# An antibody Fv against FliT: side chains at the interface

The target is the flagellar protein FliT from Pantoea: MTEQDMQLLRDVLIGEATLAILNDNTRVSWPGILNKLNSFLKTESDIHRIDALKLAINDVSDEIKRRDALQRSAMGEFTMNSTDSYDDLTWH

The starting binder is an antibody Fv: VH: EVQLVQSGAEVKKPGASVKVSCKASGYTFTRRNMHWVRQAPGQGLEWIGGIKPSSGETIYRRKFQGRVTMTADTSTSTVYMELSSLRSEDTAVYYCARDFNGPLKYWGQGTLVTVSS VL: DVQVTQSPSSLSASVGDRVTITCRSSQSLVGNLGWDLLSWYLHKPGKAPQLLIYEASNRASGVPDRFSGSGSGTDFTLTISSLQPEDFATYYCMQYRYKPYTFGQGTKVEIK

Co-folded model of the target and the binder:
């Protein structure tokens, strides 16, 4: 599987998570997408789809973290406490 | 195909600084993190730190804190590592490596930095 | 910092031999999602390291079947089922559960 194929599969899986939320008549949110991707991961057995789900979860988690940091910075408070508080699939 | 191409070898004196570049291609630069790893002569691999190109956020191993600066230029898809106050024990081959949510999947060719009196 | 210790530090083997290298971590490497966050690398002088195994047991793309990883928690094993001439190298484990990421000290596999 090429790097391009993996990126496409990651994008498709984010799209599938979004559609699952819409099909549940629930408002789409980044935390909601993350929850759906985690649910997909629990039952997935294909190594390529597992790898793509891990990438999607990491990227969505980073987006959530980025938005949280921008919100705190806009409020004039930006504290880098406990940088060891992380999940296994994200950067910090 | 993913490629990481590093700048050429450097010879420096103690107390100087060095800045090594790593140009990435073949993937979306801002979606994956870059790490730096070195190997001194006769020694094993040592993780130095890493950078998230999308935000500029960095993490450094404590022994390098205060001497290392990592930056990313998204317009050129290039990561830089600058190491200051060089000592002879900083003589090493320096690698950039792109992760895959942790494991270091793609590596640059390495840059030899020699620090000698 | 989490320490990872490899054994042996070096070994001599012949082409066709089964080679086993162990890596022991000072803390469990099981991540929040249940995977063991340990990787194995092959390194030859003058070349970049090559990822062999990630998450203890997953072979990276293009890595031959003779390489396998096993173990969980704190104890991990890299096995080369039938050593080939291109496999004489130094092998490293790396934990990526905790920052800083830490490598084992390496295992040099030499021709007998």
């Amino acid at each position: 599987m090429t790097e391009q194929d993996m990126q496409l599969l990651r994008d498709v899986l984010i799209g599938e998570a979004t559609l699952a939320i819409l099909n549940d008549n629930t408002r789409v949110s980044w935390p909601g997408i993350l929850n759906k991707l985690n649910s997909f991961l629990k039952t997935e057995s294909d190594i390529h789809r597992i790898d793509a789900l891990k990438l999607a979860i990491n990227d969505v988690s980073d987006e959530i973290k980025r938005r949280d940091a921008l919100q705190r910075s806009a409020m004039g408070e930006f504290t880098m406490n406990s940088t060891d508080s992380y999940d296994d699939l994200t950067w910090h | 195909e993913v490629q990481l191409v590093q700048s050429g070898a450097e010879v420096k004196k103690p107390g100087a600084s060095v800045k090594v570049s790593c140009k990435a291609s073949g993937y979306t630069f801002t979606r994956r993190n870059m790490h730096w790893v070195r190997q001194a002569p006769g020694q094993g691999l040592e993780w130095i730190g890493g950078i998230k190109p999308s935000s500029g956020e960095t993490i450094y191993r404590r022994k390098f804190q205060g001497r290392v600066t990592m930056t990313a230029d998204t317009s050129t898809s290039t990561v830089y590592m600058e190491l200051s106050s060089l000592r002879s024990e900083d003589t090493a081959v320096y690698y950039c490596a792109r992760d895959f949510n942790g494991p270091l999947k793609y590596w640059g060719q390495g840059t030899l930095v020699t620090v000698s009196s | 910092d989490v320490q990872v210790t490899q054994s042996p530090s070096s070994l001599s083997a012949s082409v066709g031999d089964r080679v086993t290298i162990t890596c022991r971590s000072s803390q469990s490497l099981v991540g929040n999602l249940g995977w063991d966050l340990l990787s194995w690398y092959l390194h030859k002088p003058g070349k970049a390291p090559q990822l062999l195994i990630y998450e203890a047991s997953n072979r990276a793309s293009g890595v031959p079947d003779r390489f396998s990883g096993s173990g969980s928690g704190t104890d991990f094993t890299l096995t080369i089922s039938s050593l080939q001439p291109e496999d004489f190298a130094t092998y490293y484990c790396m934990q990526y559960r905790y920052k800083p990421y830490t490598f084992g000290q390496g295992t040099k596999v030499e021709i007998k």

The site combines a charged helical surface of FliT, including E3, R10, D51, K54, D59 and D62, with a C-terminal loop carrying W91. Binder residues are marked VH or VL, unmarked residues belong to FliT, and numbering runs sequentially along each chain. All structures and outcomes here reflect a computational model's view of the interface, and none is a laboratory measurement.

## The helical surface

Round 1. Framework residue VL Y54 rests against D51 and hydrogen-bonds to it. Should I expect VL Y54R to leave binding intact, or change it?

Result: The prediction is a change for the worse, so the starting design stays. The variant has no reliable pose. Arginine could in principle pair with aspartate, but it probably cannot reproduce the fit of the tyrosine ring and hydroxyl.

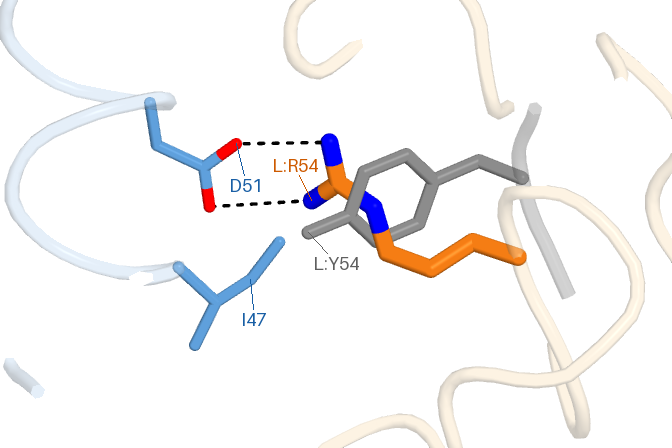
VL Y54R near I47 and D51, with the old side chain gray, the new one orange and target residues blue. These views use one predicted model apiece and draw its polar contacts as dashes; some don't hold up in repeat predictions, and the text doesn't count them.

Round 2. In CDR-H1, VH R31 hydrogen-bonds to Q7 and forms a salt bridge with D11, but lies near the positive R10. What's VH R31Y likely to do to binding?

Result: Likely enhance it greatly, and this becomes the best design so far. The tyrosine lies against Q7 and R10. As the pose shifts, VH Y27 leaves E3, VH K105 forms a salt bridge with it, and new hydrogen bonds join VH T28 to Q7 and VH E57 to H92. Replacing charge repulsion with ring packing plausibly outweighs the lost D11 pairing.

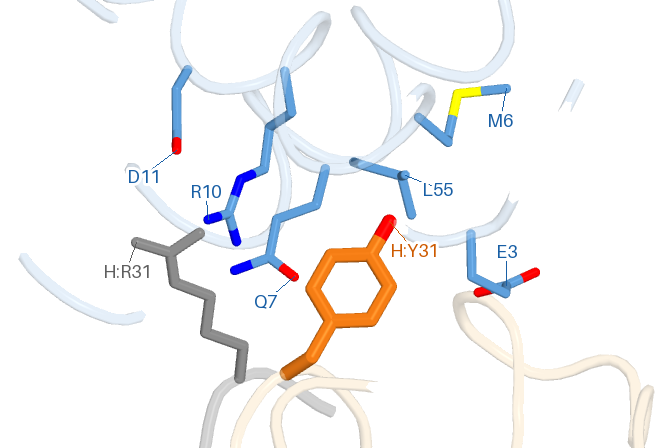
VH R31Y beside Q7, R10 and D11.

Round 3. VH Y31 now contacts Q7 and R10, while VH R98 in CDR-H3 forms a salt bridge with E3. Is VH Y31F with VH R98T an upgrade?

Result: No, a large predicted downgrade, and the pair is dropped. The model cannot place this variant with confidence. Losing the charge facing E3, the tyrosine hydroxyl or both could be responsible.

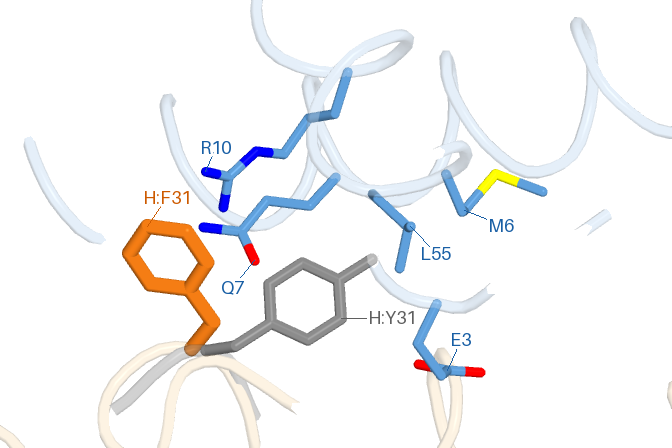
VH Y31F laid onto the earlier pose, near E3, Q7 and R10.

## Around W91 and K54

Round 4. VH K52 in CDR-H2 makes a salt bridge with D62 and lies along W91. Should I expect VH K52Y to preserve binding, or change it?

Result: Change it, much for the worse in the prediction, so lysine stays. No dependable pose emerges. Lysine seems suited to two jobs here, offering its hydrocarbon stem to tryptophan and its charge to aspartate. A neutral ring cannot do the second.

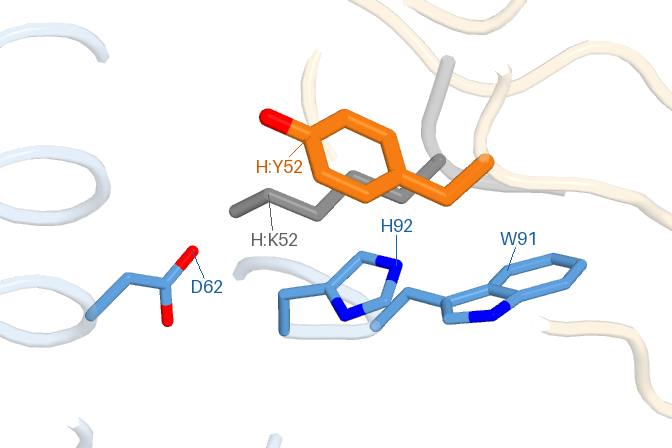
VH K52Y with D62, W91 and H92.

Round 5. VL W35 in CDR-L1 presses against L41 and K54. What's VL W35S likely to do to binding?

Result: Likely enhance it, and the substitution is carried forward. Serine hydrogen-bonds to K54, VH Y31 gains a hydrogen bond to the Q7 backbone, and VL E55 no longer sits close to the similarly charged D51. A small polar group may suit the lysine better than a bulky ring does.

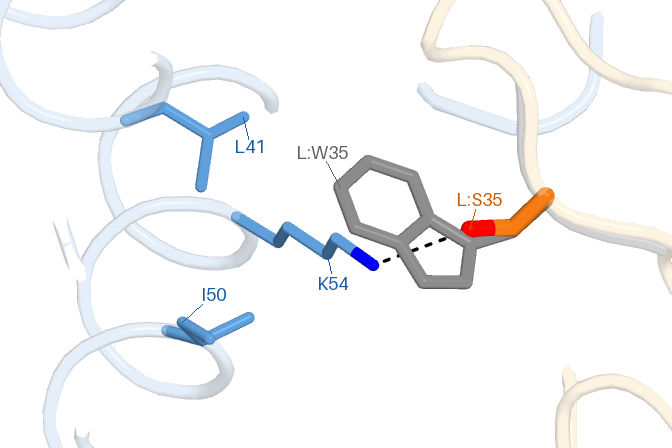
VL W35S beside L41, I50 and K54.

Round 6. VH N33 in CDR-H1 is one of several residues surrounding W91. Is VH N33M an upgrade?

Result: No, a predicted downgrade, so asparagine remains. Methionine still touches W91, but the pose moves, VH H35 and VL K99 lose their packing on that ring, and VH Y31 loses its bond to the Q7 backbone. The longer side chain may crowd the space around the tryptophan.

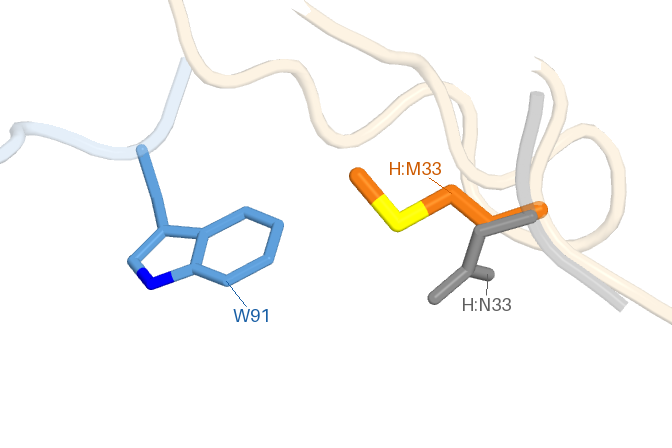
VH N33M next to W91.

Round 7. VH E57 in CDR-H2 hydrogen-bonds to H92 and, through its backbone, to W91. Should I expect VH E57D to leave binding intact?

Result: Yes, predicted binding is about the same, and the best design so far stands. The shorter aspartate keeps the backbone bond and loses the one to H92, which suggests that the latter contributes little.

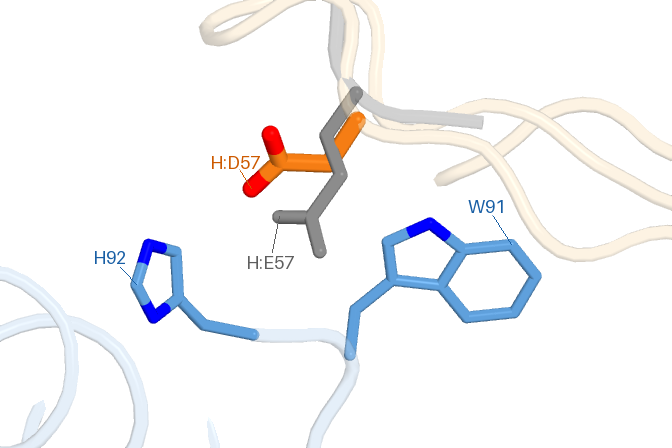
VH E57D beside W91 and H92.

Round 8. VH N101 in CDR-H3 touches L55 and N58 and hydrogen-bonds to N58 and the K54 backbone. VL E55 in CDR-L2 forms a salt bridge with K54. What are VH N101I and VL E55Y together likely to do to binding?

Result: Likely diminish it sharply, and neither is kept. The pose is uncertain. Isoleucine cannot make the amide's hydrogen bonds and tyrosine lacks the negative charge, so either change could be costly.

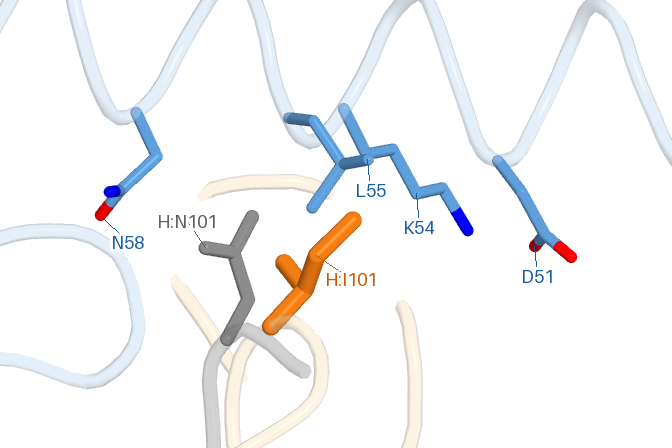
VH N101I laid onto the earlier pose, near K54, L55 and N58.

## The edges of the site and the D59 contact

Round 9. VH G26 in CDR-H1 has no consistent contact with FliT. Is VH G26F an upgrade?

Result: No, a steep predicted downgrade with no trustworthy pose, so glycine stays. Target contacts do not explain this. The loop may need a backbone shape that glycine allows, or may lack room for a ring.

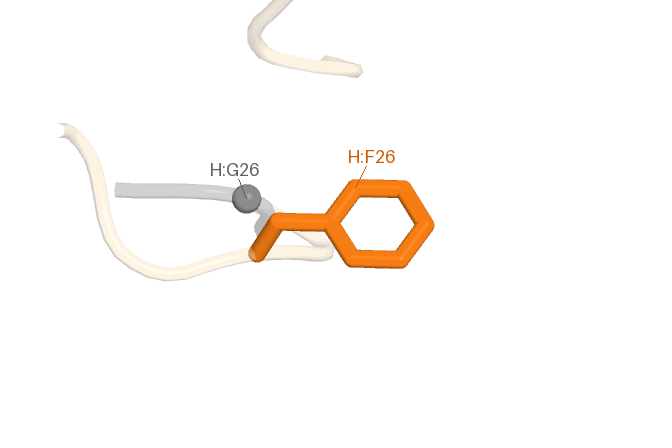
VH G26F laid onto the earlier pose, with no target residue near enough to draw.

Round 10. VH S55 in CDR-H2 makes no lasting target contact, while VH Y106 in CDR-H3 touches E3 and hydrogen-bonds to it. Should I expect VH S55Y with VH Y106F to change binding?

Result: Yes, the model predicts a change for the better, and both join the best design so far. VH Y55 reaches R66, and VH F106 stays against E3 without the hydrogen bond. The added packing may help, but the two effects cannot be separated.

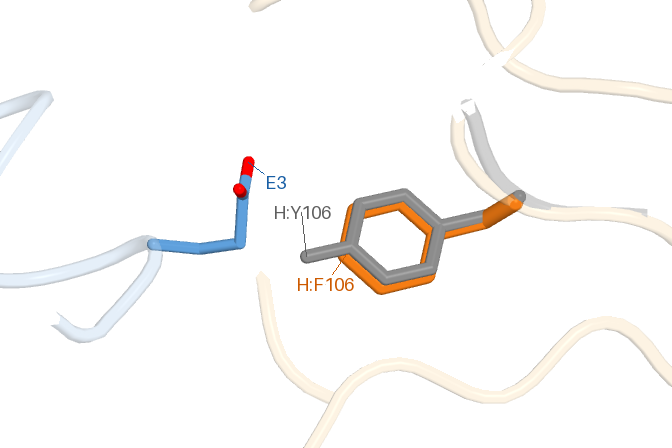
VH Y106F beside E3.

Round 11. VH R32 in CDR-H1 contacts L55 and forms a salt bridge with D59, though it sits near the positive R10. What's VH R32Y likely to do to binding?

Result: Likely diminish it greatly, so arginine stays. Tyrosine hydrogen-bonds to E3 and touches Q7 and L55. VH Y31 gains a hydrogen bond to D11, while VL L33 loses contact with I57. The new contacts apparently cannot make up for the missing D59 salt bridge.

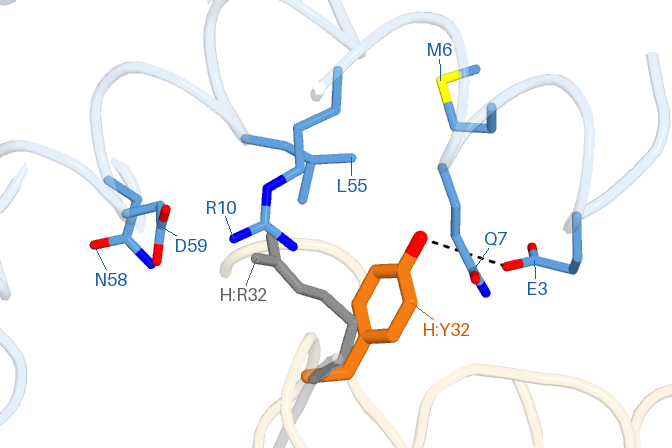
VH R32Y among E3, Q7, R10, L55 and D59.

Round 12. With VH R32 still against L55 and paired with D59, is VH R32L an upgrade?

Result: No, another large predicted downgrade, and it is set aside. The model finds no convincing placement. Leucine removes the repulsion with R10, but like tyrosine it offers D59 no charge, which again points to the salt bridge.

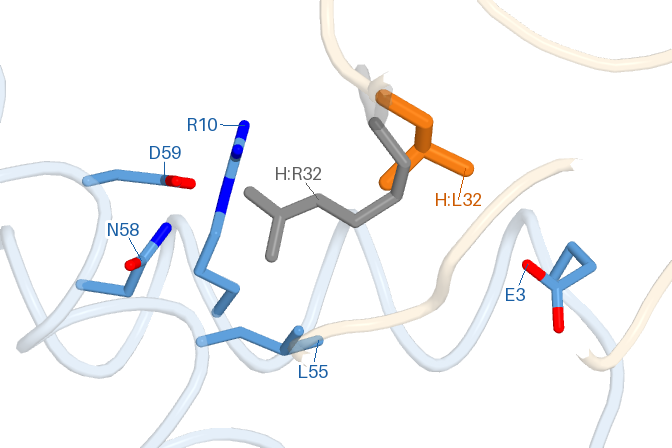
VH R32L laid onto the earlier pose, near R10, L55 and D59.

Round 13. VL K99 in CDR-L3 now only grazes D88 and T90. Should I expect VL K99N to leave binding intact, or change it?

Result: Leave it roughly intact, by the prediction, and the substitution is not adopted. In a shifted pose, asparagine meets L89, VL Y98 meets D88, VH E57 rests on H92, and VH T58 forms a backbone-to-backbone hydrogen bond with H92. Extra contacts along this loop seem to bring no net benefit.

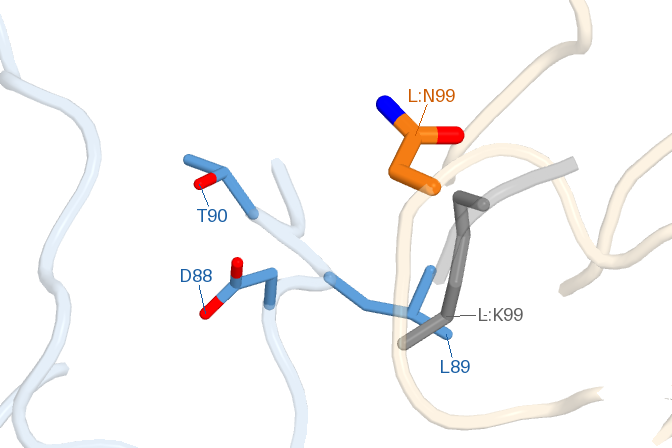
VL K99N near D88, L89 and T90.

Round 14. VH Y55 leans on R66. What's VH Y55Q likely to do to binding?

Result: Likely little or nothing, so tyrosine is retained. Glutamine also lies against R66, suggesting that this contact does not require an aromatic ring.

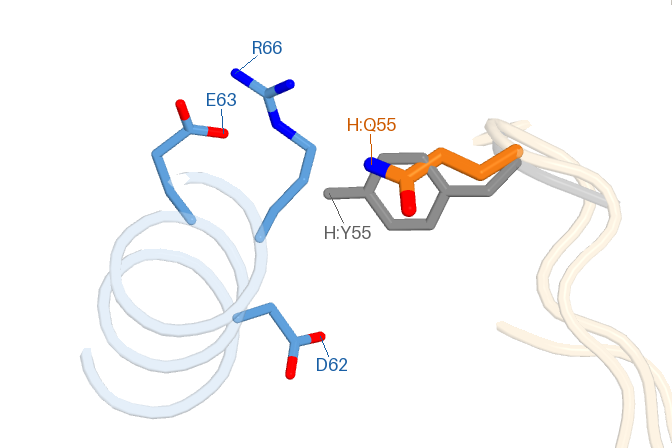
VH Y55Q with D62, E63 and R66.

## CDR-H1 and its neighbors

Round 15. VH H35 in CDR-H1 touches W91, and VH F100 in CDR-H3 sits against M6, D51 and L55. Is VH H35I with VH F100M an upgrade?

Result: No, a major predicted downgrade, and both are discarded. Isoleucine makes no stable target contact, and methionine keeps only L55. The pose shifts and VH Y55 gains a hydrogen bond to R66, but VH R32 and VH N101 leave L55, and the latter loses its bond to the K54 backbone. Either ring, or both, may help seat the binder.

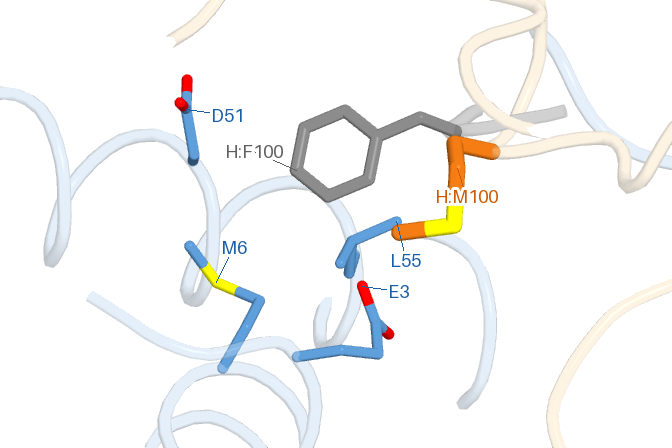
VH F100M among M6, D51 and L55.

Round 16. VH Y31 lies across Q7 and R10. Should I expect VH Y31S to preserve binding, or change it?

Result: The predicted change is for the worse, so tyrosine stays. Serine only brushes Q7 and D59, the pose moves, and VH T28 loses its hydrogen bond to Q7. Since serine also avoids repelling R10, tyrosine's advantage probably involves packing as well as neutrality.

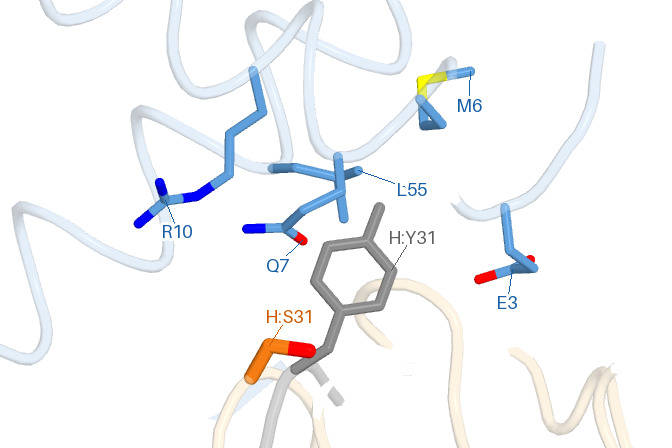
VH Y31S near Q7 and R10.

Round 17. VH R32 engages L55 and D59, and its neighbor VH N33 touches W91. What are VH R32S and VH N33G likely to do to binding?

Result: Likely diminish it severely, leaving the best design so far unchanged. No pose is well supported. Loss of the D59 salt bridge would fit the other VH R32 variants, though removing a side chain from beside W91 may also contribute.

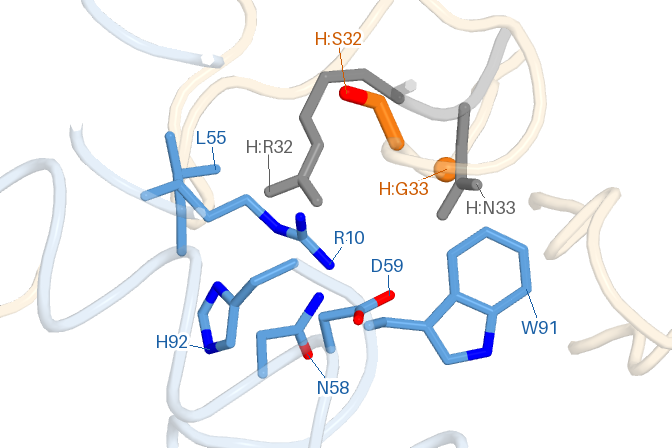
VH R32S and VH N33G with R10, L55, D59 and W91.

## The interface as a whole

The best design overall comes from round 10 and carries VH R31Y, VH S55Y, VH Y106F and VL W35S. It has a confidently modelled interface and ranks far above the start in predicted binding.

Its sequence is: VH: EVQLVQSGAEVKKPGASVKVSCKASGYTFTYRNMHWVRQAPGQGLEWIGGIKPSYGETIYRRKFQGRVTMTADTSTSTVYMELSSLRSEDTAVYYCARDFNGPLKFWGQGTLVTVSS VL: DVQVTQSPSSLSASVGDRVTITCRSSQSLVGNLGSDLLSWYLHKPGKAPQLLIYEASNRASGVPDRFSGSGSGTDFTLTISSLQPEDFATYYCMQYRYKPYTFGQGTKVEIK

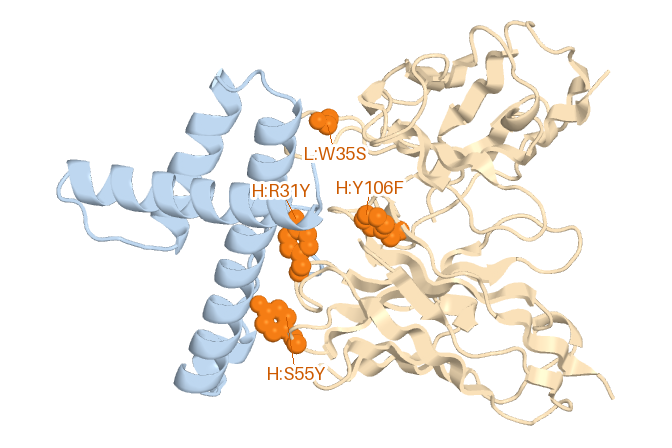
The final complex, with FliT pale blue, the binder pale orange and side chains that differ from the start shown as orange spheres.

What does FliT want from a binder? The predictions favor positive side chains facing its helical acids: VH R32 at D59, VH K52 at D62, and VH R98 and VH K105 at E3. Single substitutions support the first two, while the E3 pairings are not tested alone. Against Q7 and R10, the neutral ring of VH Y31 is preferred to arginine or serine.

Around D51, K54 and N58, the favored design uses polar partners: VL Y54, the small VL S35, the acidic VL E55 and the amide of VH N101. VH F100 covers M6 and L55, while VH N33, VH H35, VH K52 and VH I59 surround W91. The evidence for VL E55, VH N101, VH F100 and VH H35 comes only from paired substitutions.

The predictions tolerate the alternatives tried at VH Y55, VH E57 and VL K99. They argue against adding bulk at VH G26 or VH N33, putting arginine in place of VL Y54, and giving up the salt bridges to D59 or D62.